Biochemist: An arginine on one of the target's helices meets both chains of this antibody Fv. The target is a helix-turn-helix transcriptional regulator from Alteromonas.

Its sequence is: MICLPPSFDGKQLRALRREAGLTQQQIAEKLCISRETVVAIENNKPSAIEGLKLKTIQMWCCACRPSVRYRTLDSFTHYLLNLVSKKEYE

The starting Fv is: VH: QVQLVQSGAEVKKPGASVKVSCKASGYTFTNAFMNWVRQATGQGLEWMGWMNSKSGYTGYAQKFQGRVTMTRNTSISTAYMELSSLRSEDTAVYYCARDRYYKDDDYYNAEDVWGQGTTVTVSS VL: QSVLTQPPSVSAAPGQKVTISCSGSSSNRGNFGFYWYQQLPGTAPKLLIYSIDIRPSGIPDRFSGSKSGTSATLGITGLQTGDEADYYCGTMDIFLDEGRVFGGGTKLTVL

Modelled complex:
Amino acid sequence: MICLPPSFDGKQLRALRREAGLTQQQIAEKLCISRETVVAIENNKPSAIEGLKLKTIQMWCCACRPSVRYRTLDSFTHYLLNLVSKKEYE
Amino acid sequence: QVQLVQSGAEVKKPGASVKVSCKASGYTFTNAFMNWVRQATGQGLEWMGWMNSKSGYTGYAQKFQGRVTMTRNTSISTAYMELSSLRSEDTAVYYCARDRYYKDDDYYNAEDVWGQGTTVTVSS
Amino acid sequence: QSVLTQPPSVSAAPGQKVTISCSGSSSNRGNFGFYWYQQLPGTAPKLLIYSIDIRPSGIPDRFSGSKSGTSATLGITGLQTGDEADYYCGTMDIFLDEGRVFGGGTKLTVL
Repeated sequence: MICLPPSFDGKQLRALRREAGLTQQQIAEKLCISRETVVAIENNKPSAIEGLKLKTIQMWCCACRPSVRYRTLDSFTHYLLNLVSKKEYE
Repeated sequence: QVQLVQSGAEVKKPGASVKVSCKASGYTFTNAFMNWVRQATGQGLEWMGWMNSKSGYTGYAQKFQGRVTMTRNTSISTAYMELSSLRSEDTAVYYCARDRYYKDDDYYNAEDVWGQGTTVTVSS
Repeated sequence: QSVLTQPPSVSAAPGQKVTISCSGSSSNRGNFGFYWYQQLPGTAPKLLIYSIDIRPSGIPDRFSGSKSGTSATLGITGLQTGDEADYYCGTMDIFLDEGRVFGGGTKLTVL
């Protein structure tokens, strides 16, 4: 089971949303979560980061994907892989 | 064939503004982002910001926030970078550089296309 | 302020191999992927390596990229005099609204 480490930085998700030109309300609607949950994730509220599921990250990426650069999404993918790999085998 | 052709060299006095143009050809202008990067003589590359050519949304490097404006005219496939309150430290070659959207089918061929550069000289 | 550290210069003889290092921050913001640019004198930069180790079409396989931890390495084998250039690494630090971060550059001299 892959778990996100507590060091996940919600500002990475904010950067994807901003580059895609989506408001917090718009991405909340696409993900079927509250705007308040989006804000809490983006501001690194501990309970929101602890509860952040991989599926939510996937849905966030899919919502942004049509409107971001290849480099941006590729870089976010590397960020995730580094977090997962470091936890498993550092 | 993809090309970015920039406007000619500029000489400016401190306190003035400069607006550099970048005309794109060989691709659909609104299917990409445009970056601006500058390089002072004998120095490294310095990223200034990105612009989504379709939406006009921008993200500026914090150093330039408040002084830089990036715009476009989609009808003539042209991007613009305007830098205000010029100082001698702004003397540099300014480049435009294309970045593709993620949904481009050719995503393993992440081609960066750069303009030829525009020299901006700020002297008193 | 650059968060990517490169040696200011490297040199090697024609036909030899050279490596150029690029060390990222140790913070949780770490590297997000690495790319490499070649800048020949008087020209615009040219992309050599993307996504750590991927060559764009038209880049010869004597250019290679790799990563270890927060550090990336550009390798150039079979050095030619035409490889004399400045080499820049870069990464994307997307959460600071800067979008793209460059290293300070490495001047390669072929002797």

Structural biologist: That is target Arg71, with each chain numbered sequentially rather than by an antibody scheme. All structures and outcomes here are computed, not measured.

Biochemist: Light Asp97, in CDR-L3, has no consistent target contact. Is Asp97Thr an improvement?

Structural biologist: No, it's a predicted step backward, so the start remains the running best. The variant cannot be placed reliably on the target, and the contacts don't explain why.

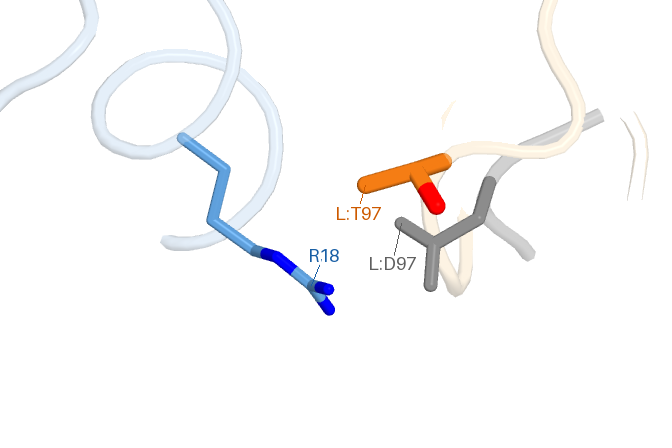
Light Asp97Thr and target Arg18, with the old side chain gray, the new one orange and the target blue. These views use one predicted model apiece and draw its polar contacts as dashes; some don't hold up in repeat predictions, and the text doesn't count them.

Biochemist: Light Tyr50, in the framework, rests against target Tyr70. What happens with Tyr50Ser?

Structural biologist: Predicted binding weakens, so tyrosine stays. No dependable binding arrangement emerges, perhaps because serine cannot replace the ring's broad packing surface.

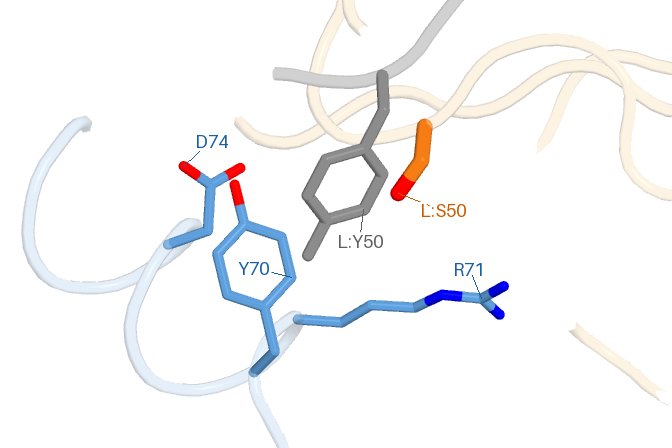
Light Tyr50Ser with target Tyr70, Arg71 and Asp74.

Biochemist: Light Phe95, in CDR-L3, lies against target Lys11 and Gln12. Does Phe95Tyr make a better binder?

Structural biologist: No, they're predicted to be on par, and phenylalanine stays. Tyrosine hydrogen-bonds to target Asp9 and Gln12, but those bonds may only repay the cost of taking its hydroxyl out of water.

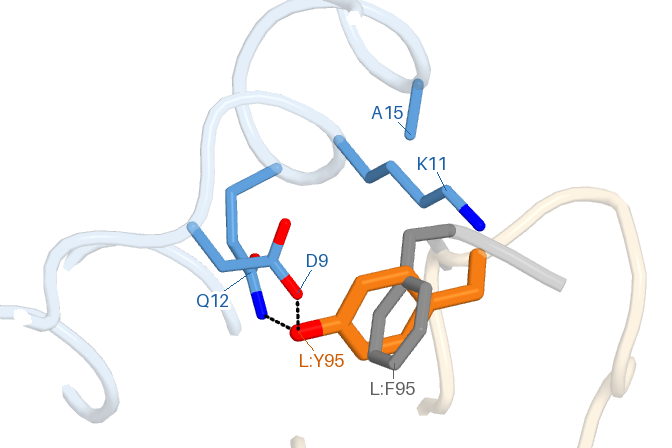
Light Phe95Tyr with target Asp9, Lys11 and Gln12.

Biochemist: Light Gly33, in CDR-L1, just grazes target His78. Does Gly33Ser hold on more tightly?

Structural biologist: Seemingly yes, by prediction, and it becomes the running best. Serine hydrogen-bonds to target Asp74 and fits against it and His78. A small polar group probably fills unused space, outweighing the contacts lost between light Ile94 and target Ala15, and light Phe95 and target Gln12.

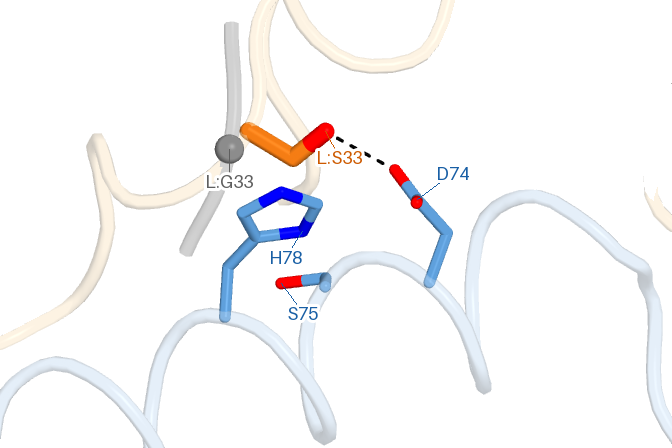
Light Gly33Ser with target Asp74, Ser75 and His78.

Biochemist: Next door, light Phe32 covers target His78, Tyr79 and Asn82. How does Phe32Tyr compare?

Structural biologist: It probably matches the running best in predicted binding, and isn't kept. The ring meets the same residues, so the hydroxyl apparently adds little.

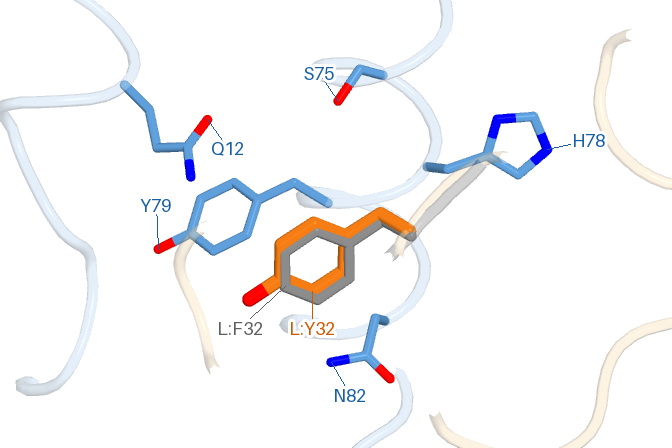
Light Phe32Tyr with target His78, Tyr79 and Asn82.

Biochemist: Light Met92, in CDR-L3, touches target Arg71 and Ser75. What is the impact of changing it along with that phenylalanine, as light Phe32Asp/Met92Asp?

Structural biologist: Computed binding strength decreases, and both swaps are dropped. The complex becomes uncertain. Short, charged side chains probably sacrifice packing and are costly to bury, even near arginine, though neither swap can be blamed alone.

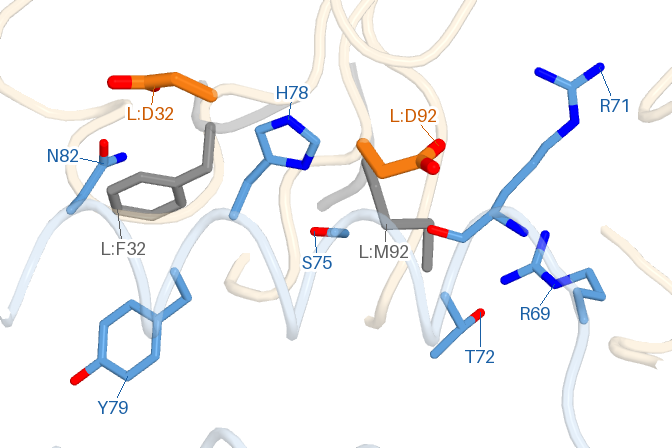
Light Phe32Asp/Met92Asp with target Arg71, Ser75, His78, Tyr79 and Asn82.

Biochemist: Heavy Phe33, in CDR-H1, contacts target Glu19, Ser67, Val68 and Arg69, while heavy Asn52, in CDR-H2, brushes Glu19 and Ser67. Is Phe33Asp/Asn52Ser an improvement?

Structural biologist: No, it's modelled as on par, and isn't kept. Aspartate touches only Arg69, and serine has no regular partner. Gains elsewhere, including a hydrogen bond from light Ser51 to target His78, may offset the lost packing.

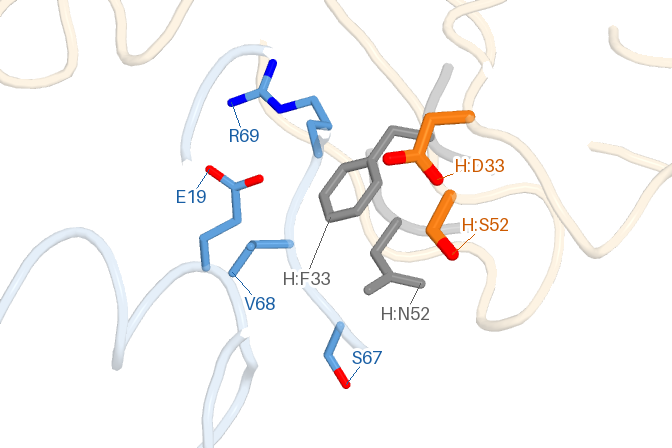
Heavy Phe33Asp/Asn52Ser with target Glu19, Ser67, Val68 and Arg69.

Biochemist: Heavy Tyr108, in CDR-H3, has no lasting target contact, and light Ile94, in CDR-L3, touches target Gln12. What happens with heavy Tyr108Val/light Ile94Leu?

Structural biologist: Predicted binding improves, and both join the running best. Valine finds no stable partner, but leucine reaches target Gln12, Ala15, Ser75 and Phe76, and light Asp97 gains a salt bridge to target Arg18. Leucine, branching farther from the backbone, may fit these helices better, though this round cannot separate the swaps.

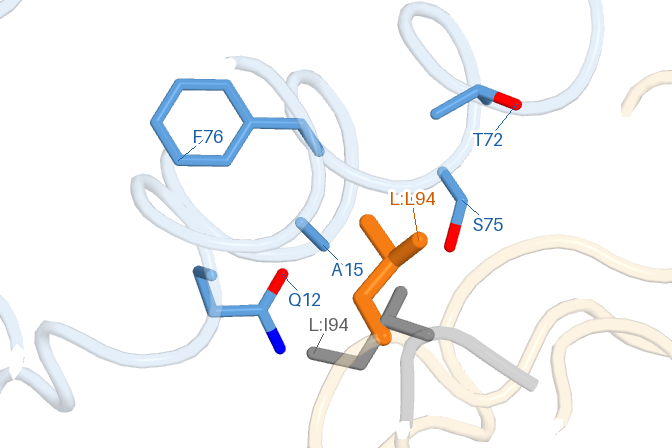
Light Ile94Leu with target Gln12, Ala15, Ser75 and Phe76.

Biochemist: With light Asp97 now paired with target Arg18, does Asp97Gly make a better binder?

Structural biologist: No, a far poorer one by prediction, so aspartate stays. No convincing complex forms. Losing the salt bridge may contribute, but threonine also hurt before that bridge appeared, so aspartate may additionally support the loop's shape or charge balance.

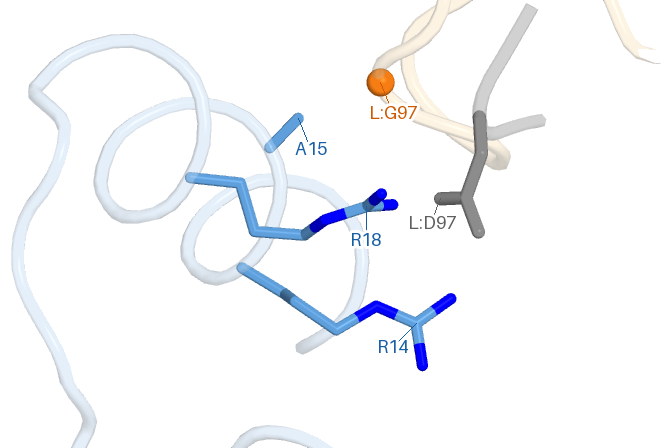
Light Asp97Gly laid onto the earlier design's pose, with target Arg14, Ala15 and Arg18.

Biochemist: Heavy Asp99, in CDR-H3, forms salt bridges with target Arg69 and Arg71, and heavy Asn52 skims target Ser67. Does Asn52Ser/Asp99Glu grip more tightly?

Structural biologist: Seemingly not; its predicted grip loosens sharply, and the pair is discarded. Its placement is unreliable. Glutamate keeps the charge, but its extra length may misalign it between the arginines. Asn52Ser was tolerated in another pairing, which points toward Asp99Glu without isolating it.

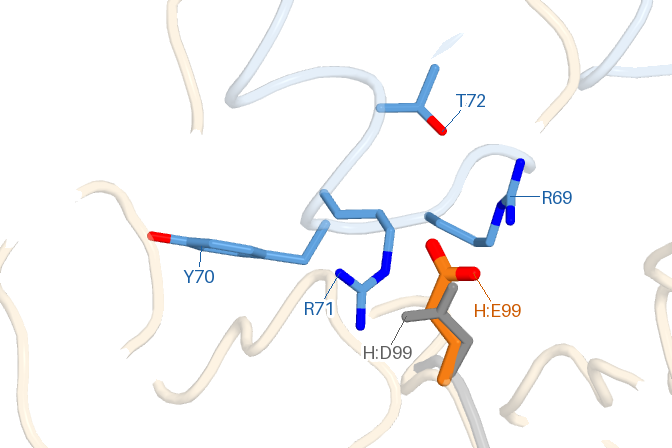
Heavy Asp99Glu laid onto the earlier design's pose, with target Arg69, Tyr70 and Arg71.

Biochemist: Light Arg100, in CDR-L3, sits against target Arg71, their positive charges close. What is the impact of Arg100Trp?

Structural biologist: Computed binding strength increases greatly, making this the running best. Tryptophan still lies against Arg71, and light Tyr35 gains a hydrogen bond to target Asp74. The likely reason is that charge repulsion gives way to an aromatic face, which suits arginine's flat, positive tip.

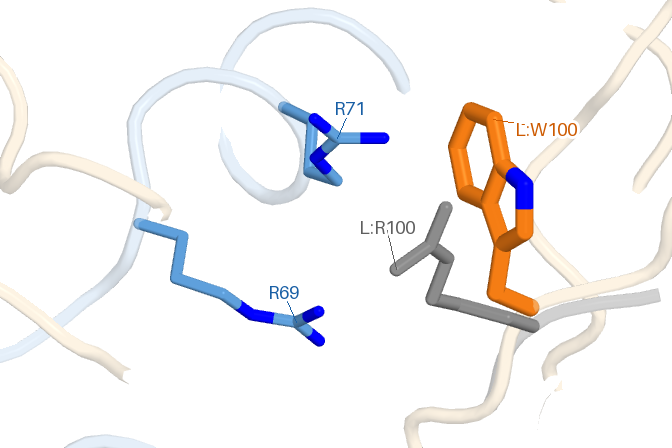
Light Arg100Trp with target Arg69 and Arg71.

Biochemist: Light Tyr50 still rests against target Tyr70. Is Tyr50Asn an improvement?

Structural biologist: No, it's a large predicted step backward, so tyrosine stays. Asparagine hardly reaches Tyr70, and heavy Asp99 loses its packing against target Arg71. Together with the serine result, this suggests the position needs a ring's bulk more than a polar group.

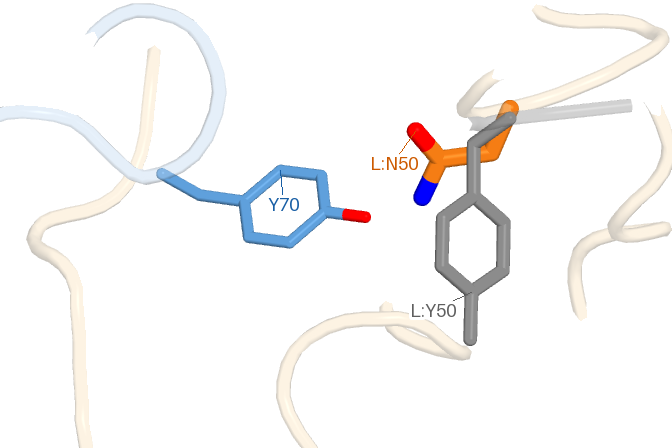
Light Tyr50Asn with target Tyr70.

Biochemist: In the running best, heavy Val108 now touches target Tyr70 too. What happens with Val108Met?

Structural biologist: Nothing really; predicted binding is roughly unchanged, and valine stays. Methionine makes no persistent contact, so valine's contact probably contributes little.

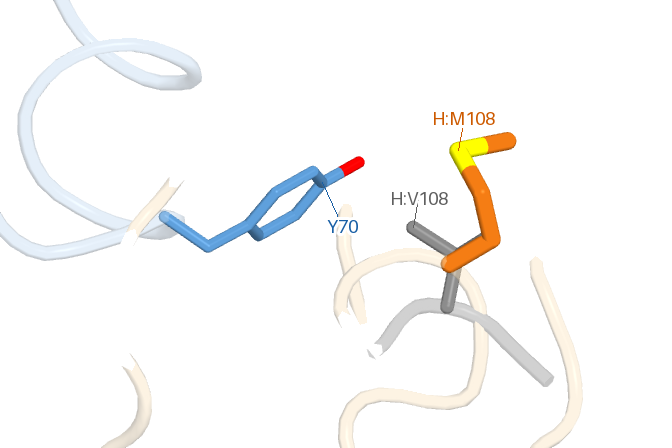
Heavy Val108Met with target Tyr70.

Biochemist: The heavy chain has its own Arg100, in CDR-H3, hydrogen-bonded backbone to backbone with target Tyr70. Does heavy Arg100Trp make a better binder?

Structural biologist: No, they're computed to be on par, and arginine stays. Tryptophan preserves that bond, which presumably depends little on the side chain. Light Glu98 trades contact with target Glu19 for a salt bridge to Arg18, without evident benefit.

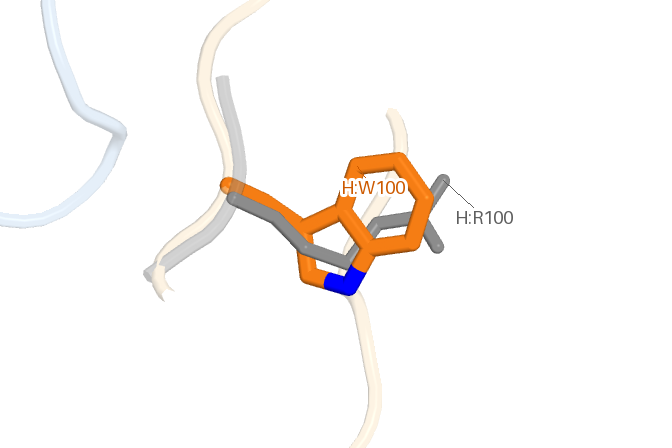
Heavy Arg100Trp, with no target residue near enough to draw.

Biochemist: Light Ser33 hydrogen-bonds to target Asp74 and touches His78. Does Ser33Leu hold on more tightly?

Structural biologist: Seemingly not; its modelled grip loosens, so serine stays. Leucine contacts target Asp74, Ser75 and His78 but cannot make serine's hydrogen bond. Light Tyr35 also loses its bond to Asp74, while light Phe32 and Ile52 lose contact with target Tyr79 and His78, respectively. The extra bulk probably crowds this polar spot.

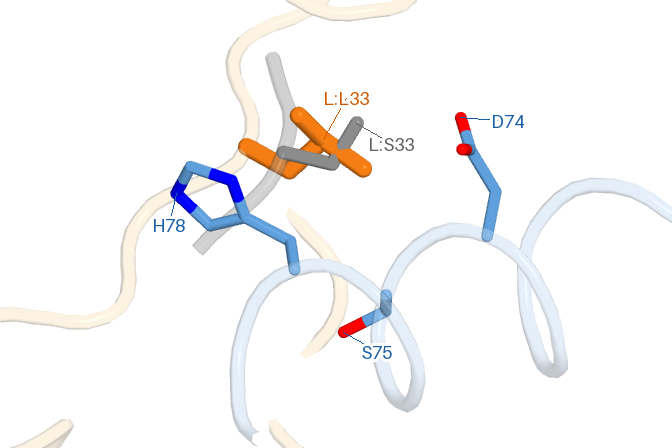
Light Ser33Leu with target Asp74, Ser75 and His78.

Biochemist: Which design comes out best overall?

Structural biologist: The one carrying heavy Tyr108Val and light Gly33Ser/Ile94Leu/Arg100Trp. It is predicted to bind far better than the start, with a confidently modelled interface.

Its sequence is: VH: QVQLVQSGAEVKKPGASVKVSCKASGYTFTNAFMNWVRQATGQGLEWMGWMNSKSGYTGYAQKFQGRVTMTRNTSISTAYMELSSLRSEDTAVYYCARDRYYKDDDYVNAEDVWGQGTTVTVSS VL: QSVLTQPPSVSAAPGQKVTISCSGSSSNRGNFSFYWYQQLPGTAPKLLIYSIDIRPSGIPDRFSGSKSGTSATLGITGLQTGDEADYYCGTMDLFLDEGWVFGGGTKLTVL

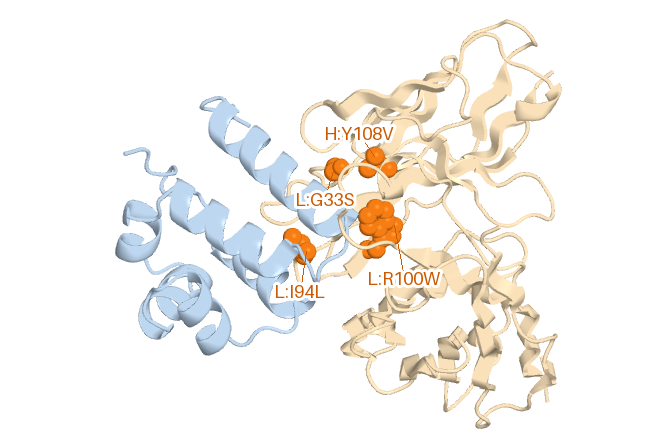
The final complex, with the target pale blue, the binder pale orange and side chains that differ from the start as orange spheres.

Biochemist: So what does this target want from a binder?

Structural biologist: The predictions favor a close fit along target Arg69 to His78. Heavy Asp99 supplies a short acidic side chain for Arg69 and Arg71, and light Trp100 offers Arg71 an uncharged aromatic surface. Light Tyr50 provides a ring against target Tyr70, and light Ser33 a small hydrogen-bond donor for target Asp74. Around that core, they favor aspartate at light 97 and, on the evidence of paired swaps, hydrophobic packing at light 32, 92 and 94.

They disfavor positive charge beside target Arg71, small polar residues at light 50, bulk at light 33, acids at light 32 and 92 together, and probably a longer acid at heavy 99. Adding hydroxyls to the rings at light 32 and 95 brings no predicted gain.